An exposed aspartate marked the binding site on the Replication initiator A N-terminal domain-containing protein from Bacillota, placing a negative charge beside a largely hydrophobic helical surface. A nanobody (VHH) against this site was mutated in successive trials, each starting from the best design so far, the incumbent. All structures and binding outcomes were predicted computationally, and none was measured experimentally.

Target sequence: MDERFSKLSVEAKLLYGLMLDRMGLSRTNGLIDSLNRVYIYFTLDEVMECFHCAREKANKLIAELDARGIGLIETKRQRMGKPNIIYVKDFSSCG

Starting nanobody: DVQLVESGGGLVQPGGSLRLSCAASESIFNSPFLAWYRQGPGEQRELVAVIFLRGFIFYADSVKGRFTISRDNAKNMVYLLMSNLRPEDTAVYYCNRDENAPWGQGTQVTVSS

Predicted starting complex, target first:
Amino acid sequence: MDERFSKLSVEAKLLYGLMLDRMGLSRTNGLIDSLNRVYIYFTLDEVMECFHCAREKANKLIAELDARGIGLIETKRQRMGKPNIIYVKDFSSCG
Amino acid sequence: DVQLVESGGGLVQPGGSLRLSCAASESIFNSPFLAWYRQGPGEQRELVAVIFLRGFIFYADSVKGRFTISRDNAKNMVYLLMSNLRPEDTAVYYCNRDENAPWGQGTQVTVSS
């Protein structure tokens, strides 16, 4: 049991679970970068819709999960006009 | 506006089993996730189990190995099969999407000898 995970808000835990659920689709669709890492698309607007919340709340949930918090996700900006991608770490893996 | 209807609660002895049901409209059933929550006497509502649209499942540590969440797409139903019940599982159980969505009345589960 990872004690840091238990400190996430319920909604942050749910968001992480939702991102893990989406990774299955990304594997099927071949969304894999040049370093053989699976990535997902997950926009801030999608967080707002899934949790019926305002932008500030959605940003806080992301901050709980990324390097500002527990570090279970990493957002990578893409060039001009392309959506950001997210790398999700499997909690049970070493990577 | 029909939302979610929880049912299947009751009085059971410790070690017993019970299956809760959640009937949802088609639109709510196709939410990104559906979850069971519970609220015991004098306690805050807590997350129990989650099933995501593509099949990922999450359980609270206190119920892992004893509870099973599942969904029936033909009937727009979500279930919580509770086994090896303990007195501390006594609570009102709710089915919902996220915490900001409207809550139903819930279904009472009482585990007592």

Numbering runs sequentially along each chain, with no antibody scheme, and residues belong to the nanobody unless marked as the target's. In the starting model, CDR2 lay along the target helix bearing L14, G17, L18 and the aspartate, D21. CDR1 covered target L14, L18, C50 and F51, CDR3 reached target F51 and H52, and framework L47 rested on target V10 and L14.

## Trial 1

G55M changed a CDR2 glycine whose backbone hydrogen-bonded to target D21, and D98N changed a CDR3 aspartate that touched target F51 and hydrogen-bonded to target H52. The pair was predicted to be strongly deleterious. No reliable complex emerged, and neither mutation could be blamed individually.

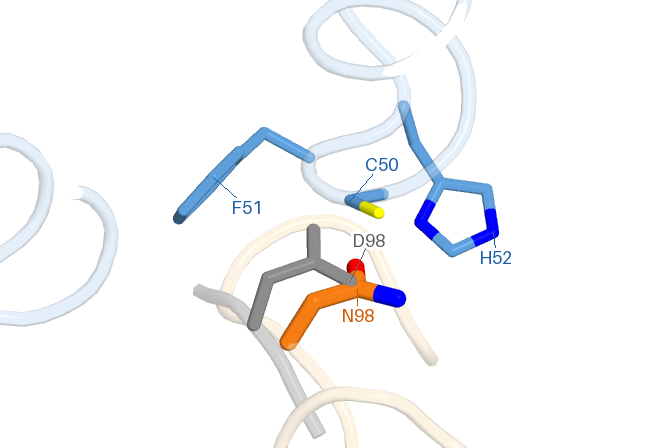
D98N, overlaid on the incumbent's pose near target C50, F51 and H52, with the old side chain gray, the new one orange and target residues blue. Each close-up shows one of several predicted models, with close polar atoms joined by dashes; the description keeps to bonds found in a majority of the models.

## Trial 2

L53I altered a CDR2 leucine that only grazed target D21. The mutation was predicted to be beneficial, and the variant became the incumbent. Isoleucine made the same marginal contact, so the interface did not explain the gain.

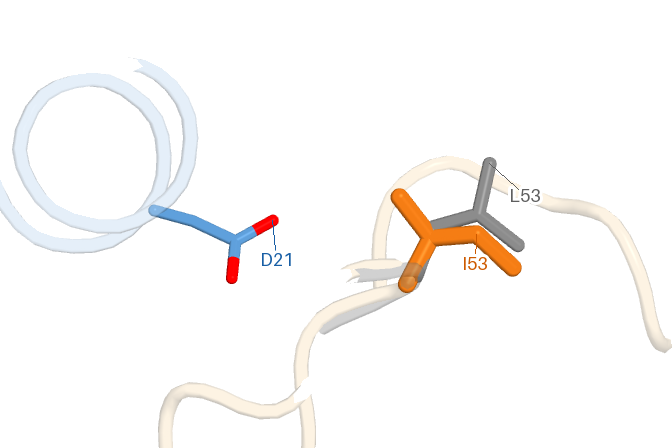
L53I beside target D21.

## Trial 3

F52L replaced the CDR2 ring lying across target L14, G17, L18 and D21. It was predicted to be very harmful, leaving no dependable binding pose. Because target G17 has no side chain, it probably left a flat patch that a phenyl ring covered better than leucine could.

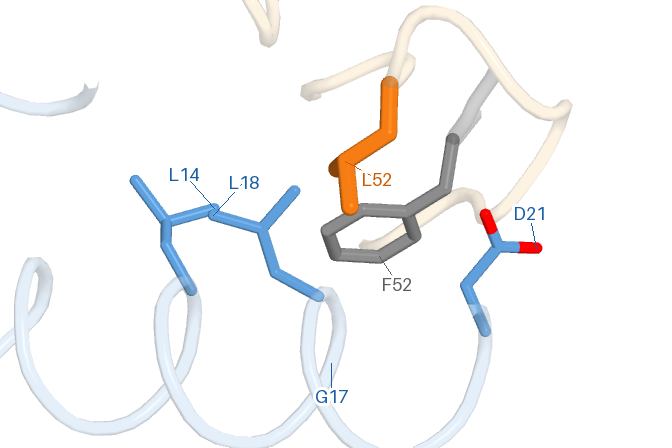
F52L with target L14, G17, L18 and D21.

## Trial 4

R54H changed a CDR2 arginine that lay against target D21 and L25, bonded to D21 through its backbone, and sat near the like-charged target R22. The predicted effect was neutral, and the incumbent stayed. Histidine kept the backbone bond and added another hydrogen bond to target D21, but lost target L25. The new bond and reduced repulsion may have offset the lost packing.

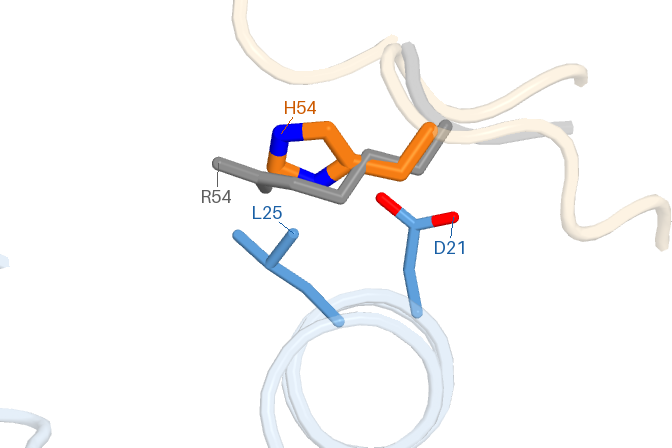
R54H with target D21 and L25.

## Trial 5

P32Y, L34M and I53S came together. In CDR1, P32 rested on target L18 and C50 while L34 made no stable contact; I53 brushed target D21. The combination was predicted to be deleterious. Contacts were essentially unchanged and offered no explanation, although losing the rigid proline might have loosened CDR1.

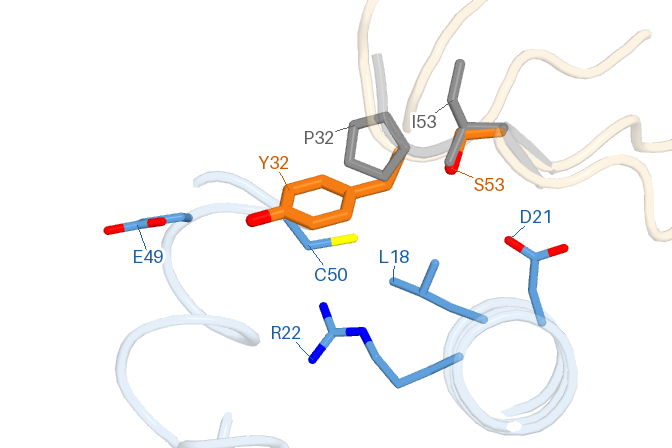
P32Y and I53S near target L18, D21 and C50.

## Trial 6

R54W put tryptophan in place of the arginine against target D21 and L25. This was predicted to be severely harmful. The variant could not be placed reliably, perhaps because the rigid double ring was too bulky for a space that had accepted arginine and histidine.

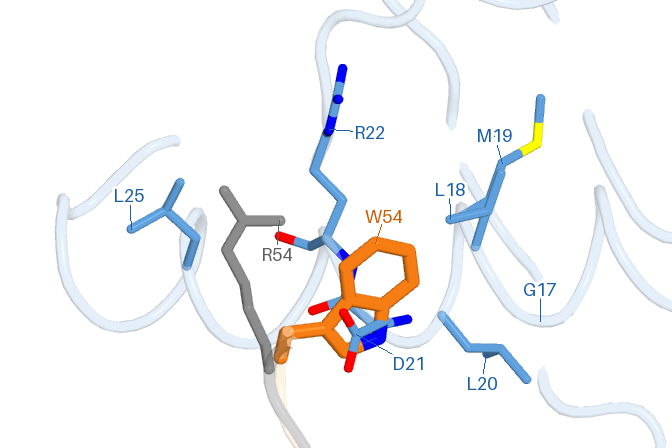
R54W, overlaid on the incumbent's pose near target D21, R22 and L25.

## Trial 7

F56R and F58D replaced two CDR2 rings. F56 lay against target G17, L20 and D21, with a backbone bond to D21, while F58 skimmed target F5. Predicted to be helpful, the pair entered the incumbent. R56 kept the old contacts, D58 grazed target G17, and E99 gained contact with target E11. Arginine plausibly preserved the packing with its long stem while bringing positive charge near target D21, but this trial did not separate the mutations.

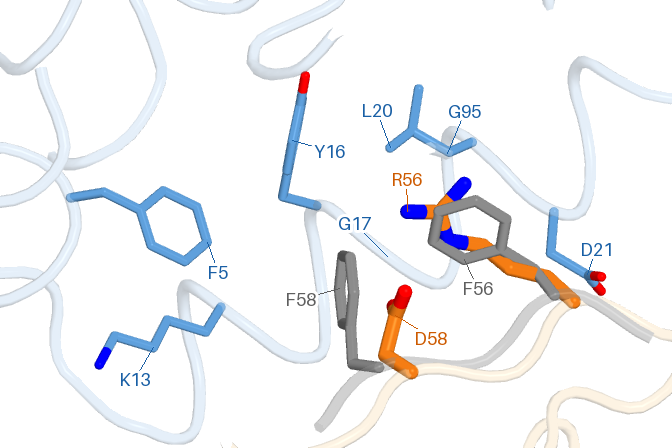
F56R and F58D near target F5, G17, L20 and D21.

## Trial 8

S31I changed a CDR1 serine with no steady contact, and R54Y changed the arginine on target D21 and L25. Together they were predicted to be neutral and were not retained. Y54 kept the packing and backbone bond, suggesting that a single ring fitted there, and I31 stayed off the target. Elsewhere, F33 gained target L18 and E99 lost its packing against target E11.

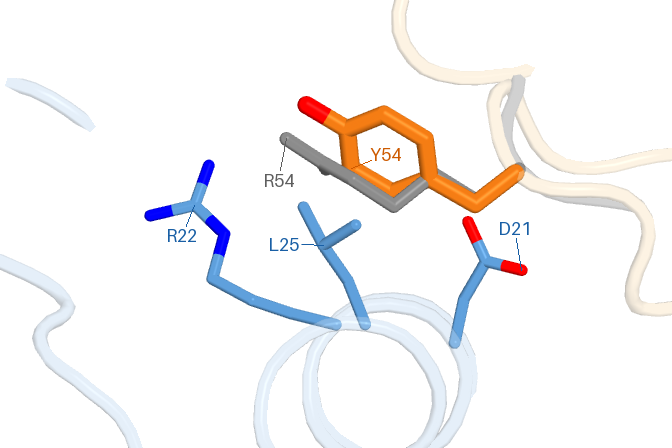
R54Y with target D21, R22 and L25.

## Trial 9

A101V enlarged a CDR3 alanine that scarcely reached target H52. The change was predicted to be harmless but no improvement, so the incumbent stood. Valine settled against the histidine, a contact apparently worth little.

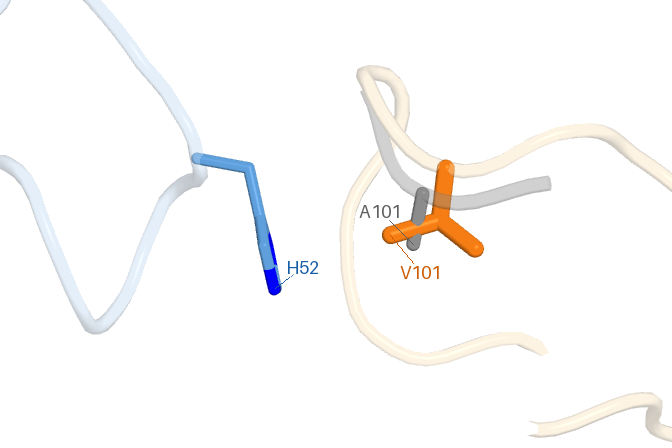
A101V beside target H52.

## Trial 10

F52W enlarged the ring covering target G17, L18 and D21. A strongly deleterious effect was predicted, with no credible pose. Taken with F52L, this suggested that the patch required phenylalanine's size and shape, beyond hydrophobicity alone.

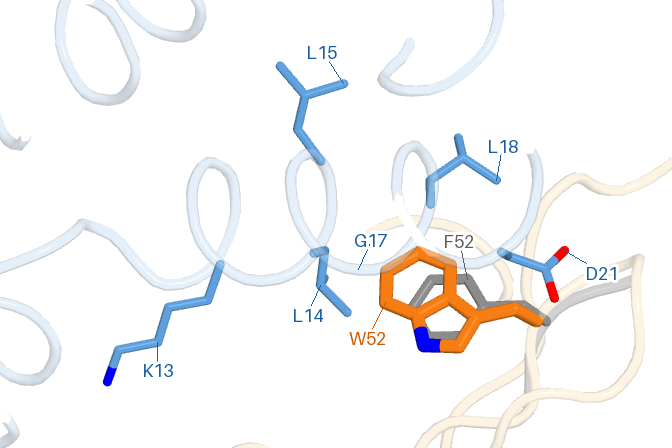
F52W, overlaid on the incumbent's pose near target L14, G17, L18 and D21.

## Trial 11

R56F restored phenylalanine where arginine met target G17, L20 and D21. The reversion was predicted to be harmful. Contacts at this position persisted, although E99 no longer lay against target E11. With D58 held constant, arginine was thus preferred, probably because its charge complemented target D21.

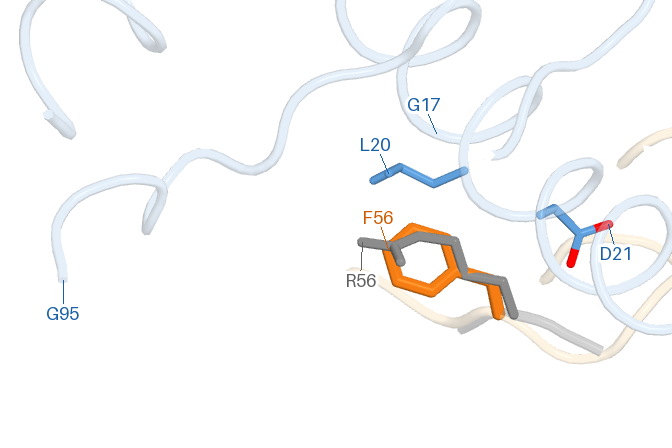
R56F with target G17, L20 and D21.

## Trial 12

F33W enlarged a CDR1 ring bridging target L14 and F51, and I53N changed the residue grazing target D21. The two were predicted to be highly deleterious. W33 kept target L14 but lost target F51, while N53 remained peripheral. The broken hydrophobic bridge was a plausible cause, although I53N may have contributed.

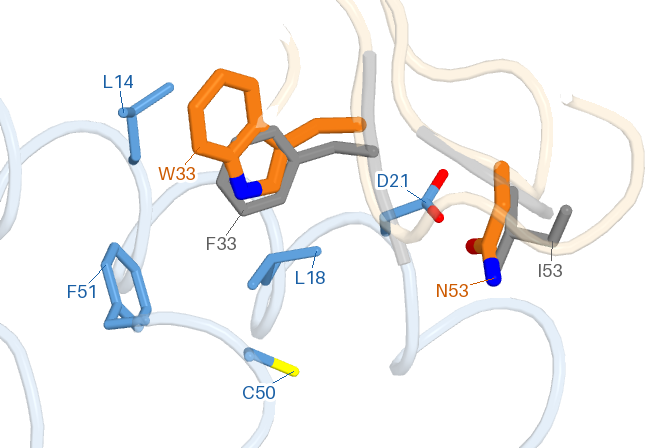
F33W and I53N near target L14, D21 and F51.

## Trial 13

N100P replaced a CDR3 asparagine that hydrogen-bonded to target E11 and the backbone of target F51. Proline was predicted to be harmful. It leaned on target H52 but made neither bond, and E99 lost its packing against target E11. Proline's inability to donate hydrogen bonds likely mattered.

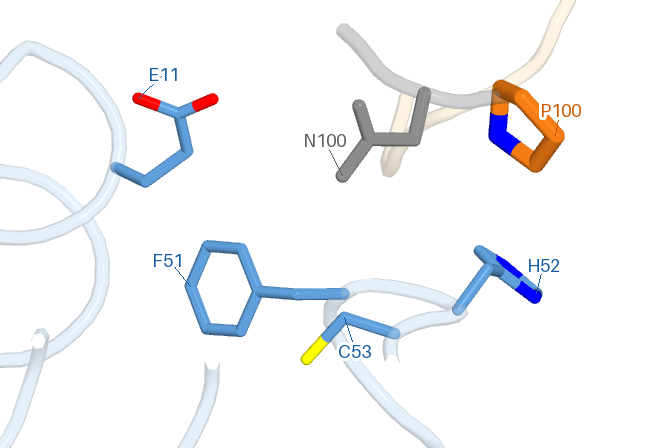
N100P with target E11, F51 and H52.

## Trial 14

G55A added a methyl group to the glycine whose backbone bonded to target D21. It was predicted to be neutral and was not adopted. Alanine only brushed the aspartate, and E99 slipped off target E11, so neither that backbone bond nor the E99 packing appeared essential.

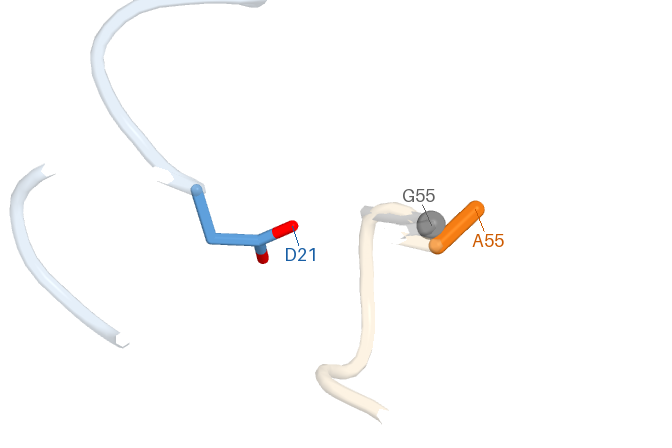
G55A beside target D21.

## Trial 15

F52L and R56M changed two residues sharing target G17 and D21, the first also touching target L18 and the second target L20. The pair was predicted to be very harmful and yielded no trustworthy complex. F52L had done likewise alone, leaving the effect of methionine unknown.

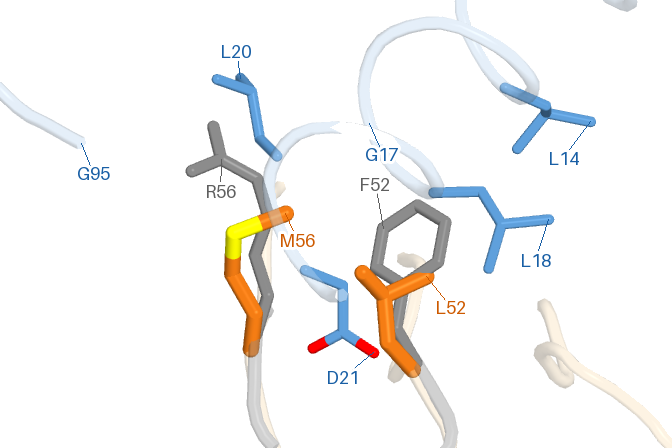
F52L and R56M, overlaid on the incumbent's pose near target G17, L18, L20 and D21.

## Trial 16

F52W, G55D and D98T altered, respectively, the ring over target G17, L18 and D21, the glycine bonded to target D21, and the aspartate against target F51 and H52. The set was predicted to be severely deleterious, with no reliable pose. F52W could have sufficed, although D55 may also have repelled target D21.

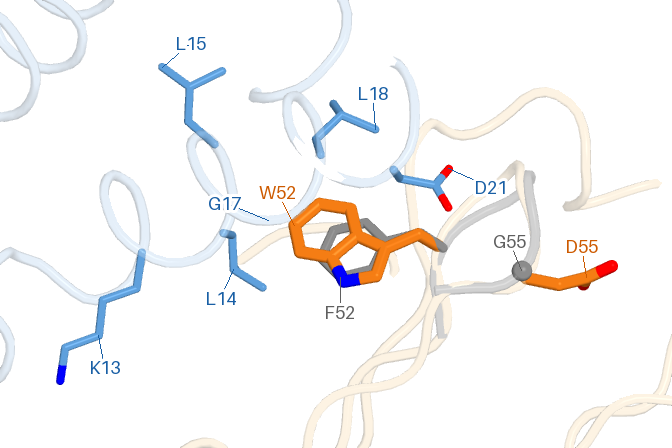
F52W and G55D, overlaid on the incumbent's pose near target G17, L18 and D21.

## Trial 17

R54V shortened the side chain spanning target D21 and L25. Valine was predicted to be strongly harmful, and the binding pose became uncertain. Its branching next to the backbone may have distorted the CDR2 turn, a constraint that arginine, histidine and tyrosine would not impose.

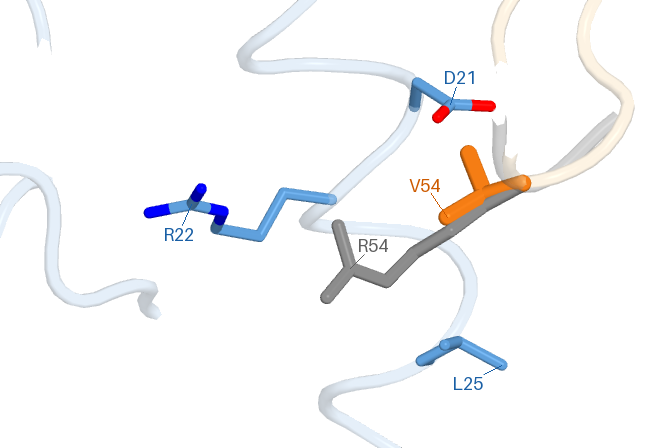
R54V, overlaid on the incumbent's pose near target D21, R22 and L25.

## Trial 18

F33L, F52S and G55L replaced the ring on target L14 and F51, the ring on target G17, L18 and D21, and the glycine bonded to target D21. The predicted effect was highly deleterious, with no dependable complex. Removing both rings probably stripped the hydrophobic center of the interface, though no mutation was isolated.

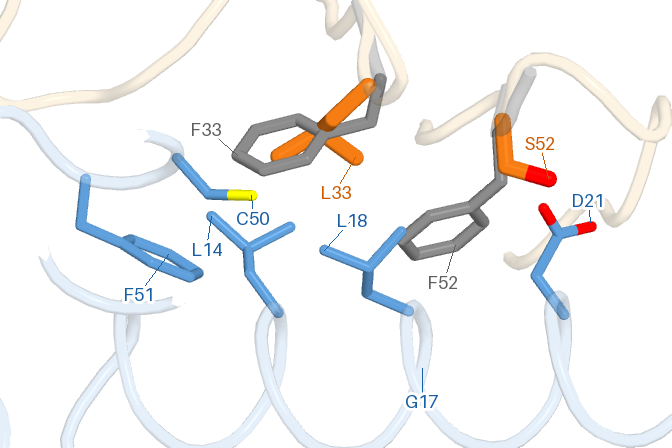
F33L and F52S, overlaid on the incumbent's pose near target L14, G17, L18 and F51.

## Trial 19

S31I, G55N and A101S changed the noncontacting CDR1 serine, the glycine bonded to target D21, and the alanine at the edge of target H52. This combination was predicted to be beneficial and became the incumbent. S101 hydrogen-bonded to target H52, N55 only grazed target D21, and I31 made no stable contact. As in trial 8, F33 gained target L18 and E99 lost its packing against target E11. The new hydrogen bond may have helped, but credit could not be divided among the three.

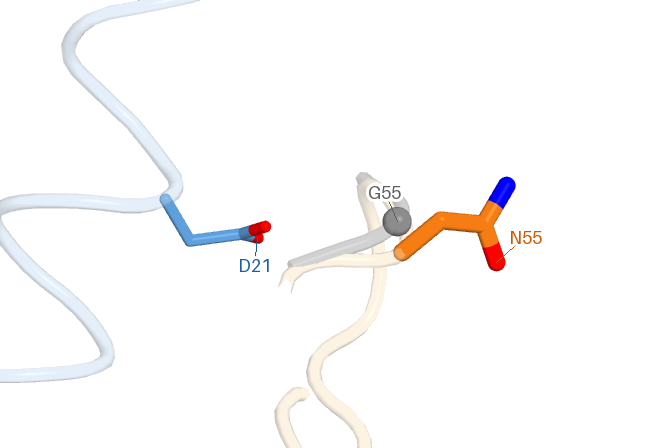
G55N beside target D21.

## The resulting design

The best design came from trial 19 and carried S31I, L53I, G55N, F56R, F58D and A101S. It was predicted to be far better than the starting nanobody, with a confidently modelled interface.

Final sequence: DVQLVESGGGLVQPGGSLRLSCAASESIFNIPFLAWYRQGPGEQRELVAVIFIRNRIDYADSVKGRFTISRDNAKNMVYLLMSNLRPEDTAVYYCNRDENSPWGQGTQVTVSS

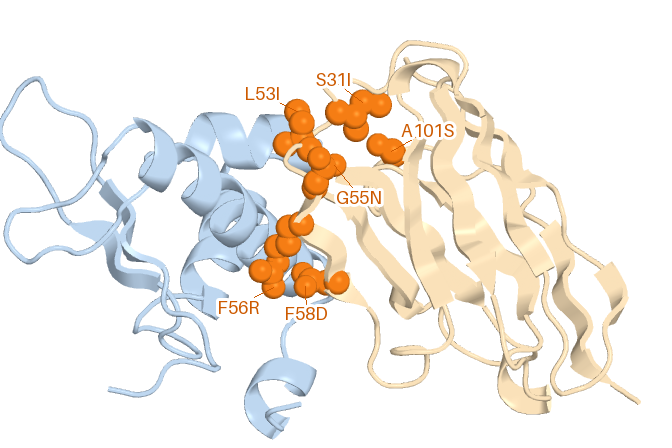
The whole final complex, with the target pale blue, the nanobody pale orange and side chains that differ from the start as orange spheres.

The predictions favored a hydrophobic center built on two phenylalanines: F52 over target G17 and its neighbors, and F33 across target L14, L18 and F51. P32, L47 and V50 supplied the surrounding packing. Near target D21, they favored backbone hydrogen bonds from positions 54 and 56, with isoleucine at 53, arginine or a single ring at 54, and arginine over phenylalanine at 56. In CDR3, the preferred design used small polar side chains, with D98 and S101 bonding to target H52 and N100 to target E11 and F51.

The predictions argued against leucine or tryptophan at 52, tryptophan or valine at 54, and proline at 100. Replacing P32, F33 or D98 was disfavored only in combinations, so those warnings were less certain. The same held for methionine, aspartate and leucine at 55, where alanine and asparagine were accommodated.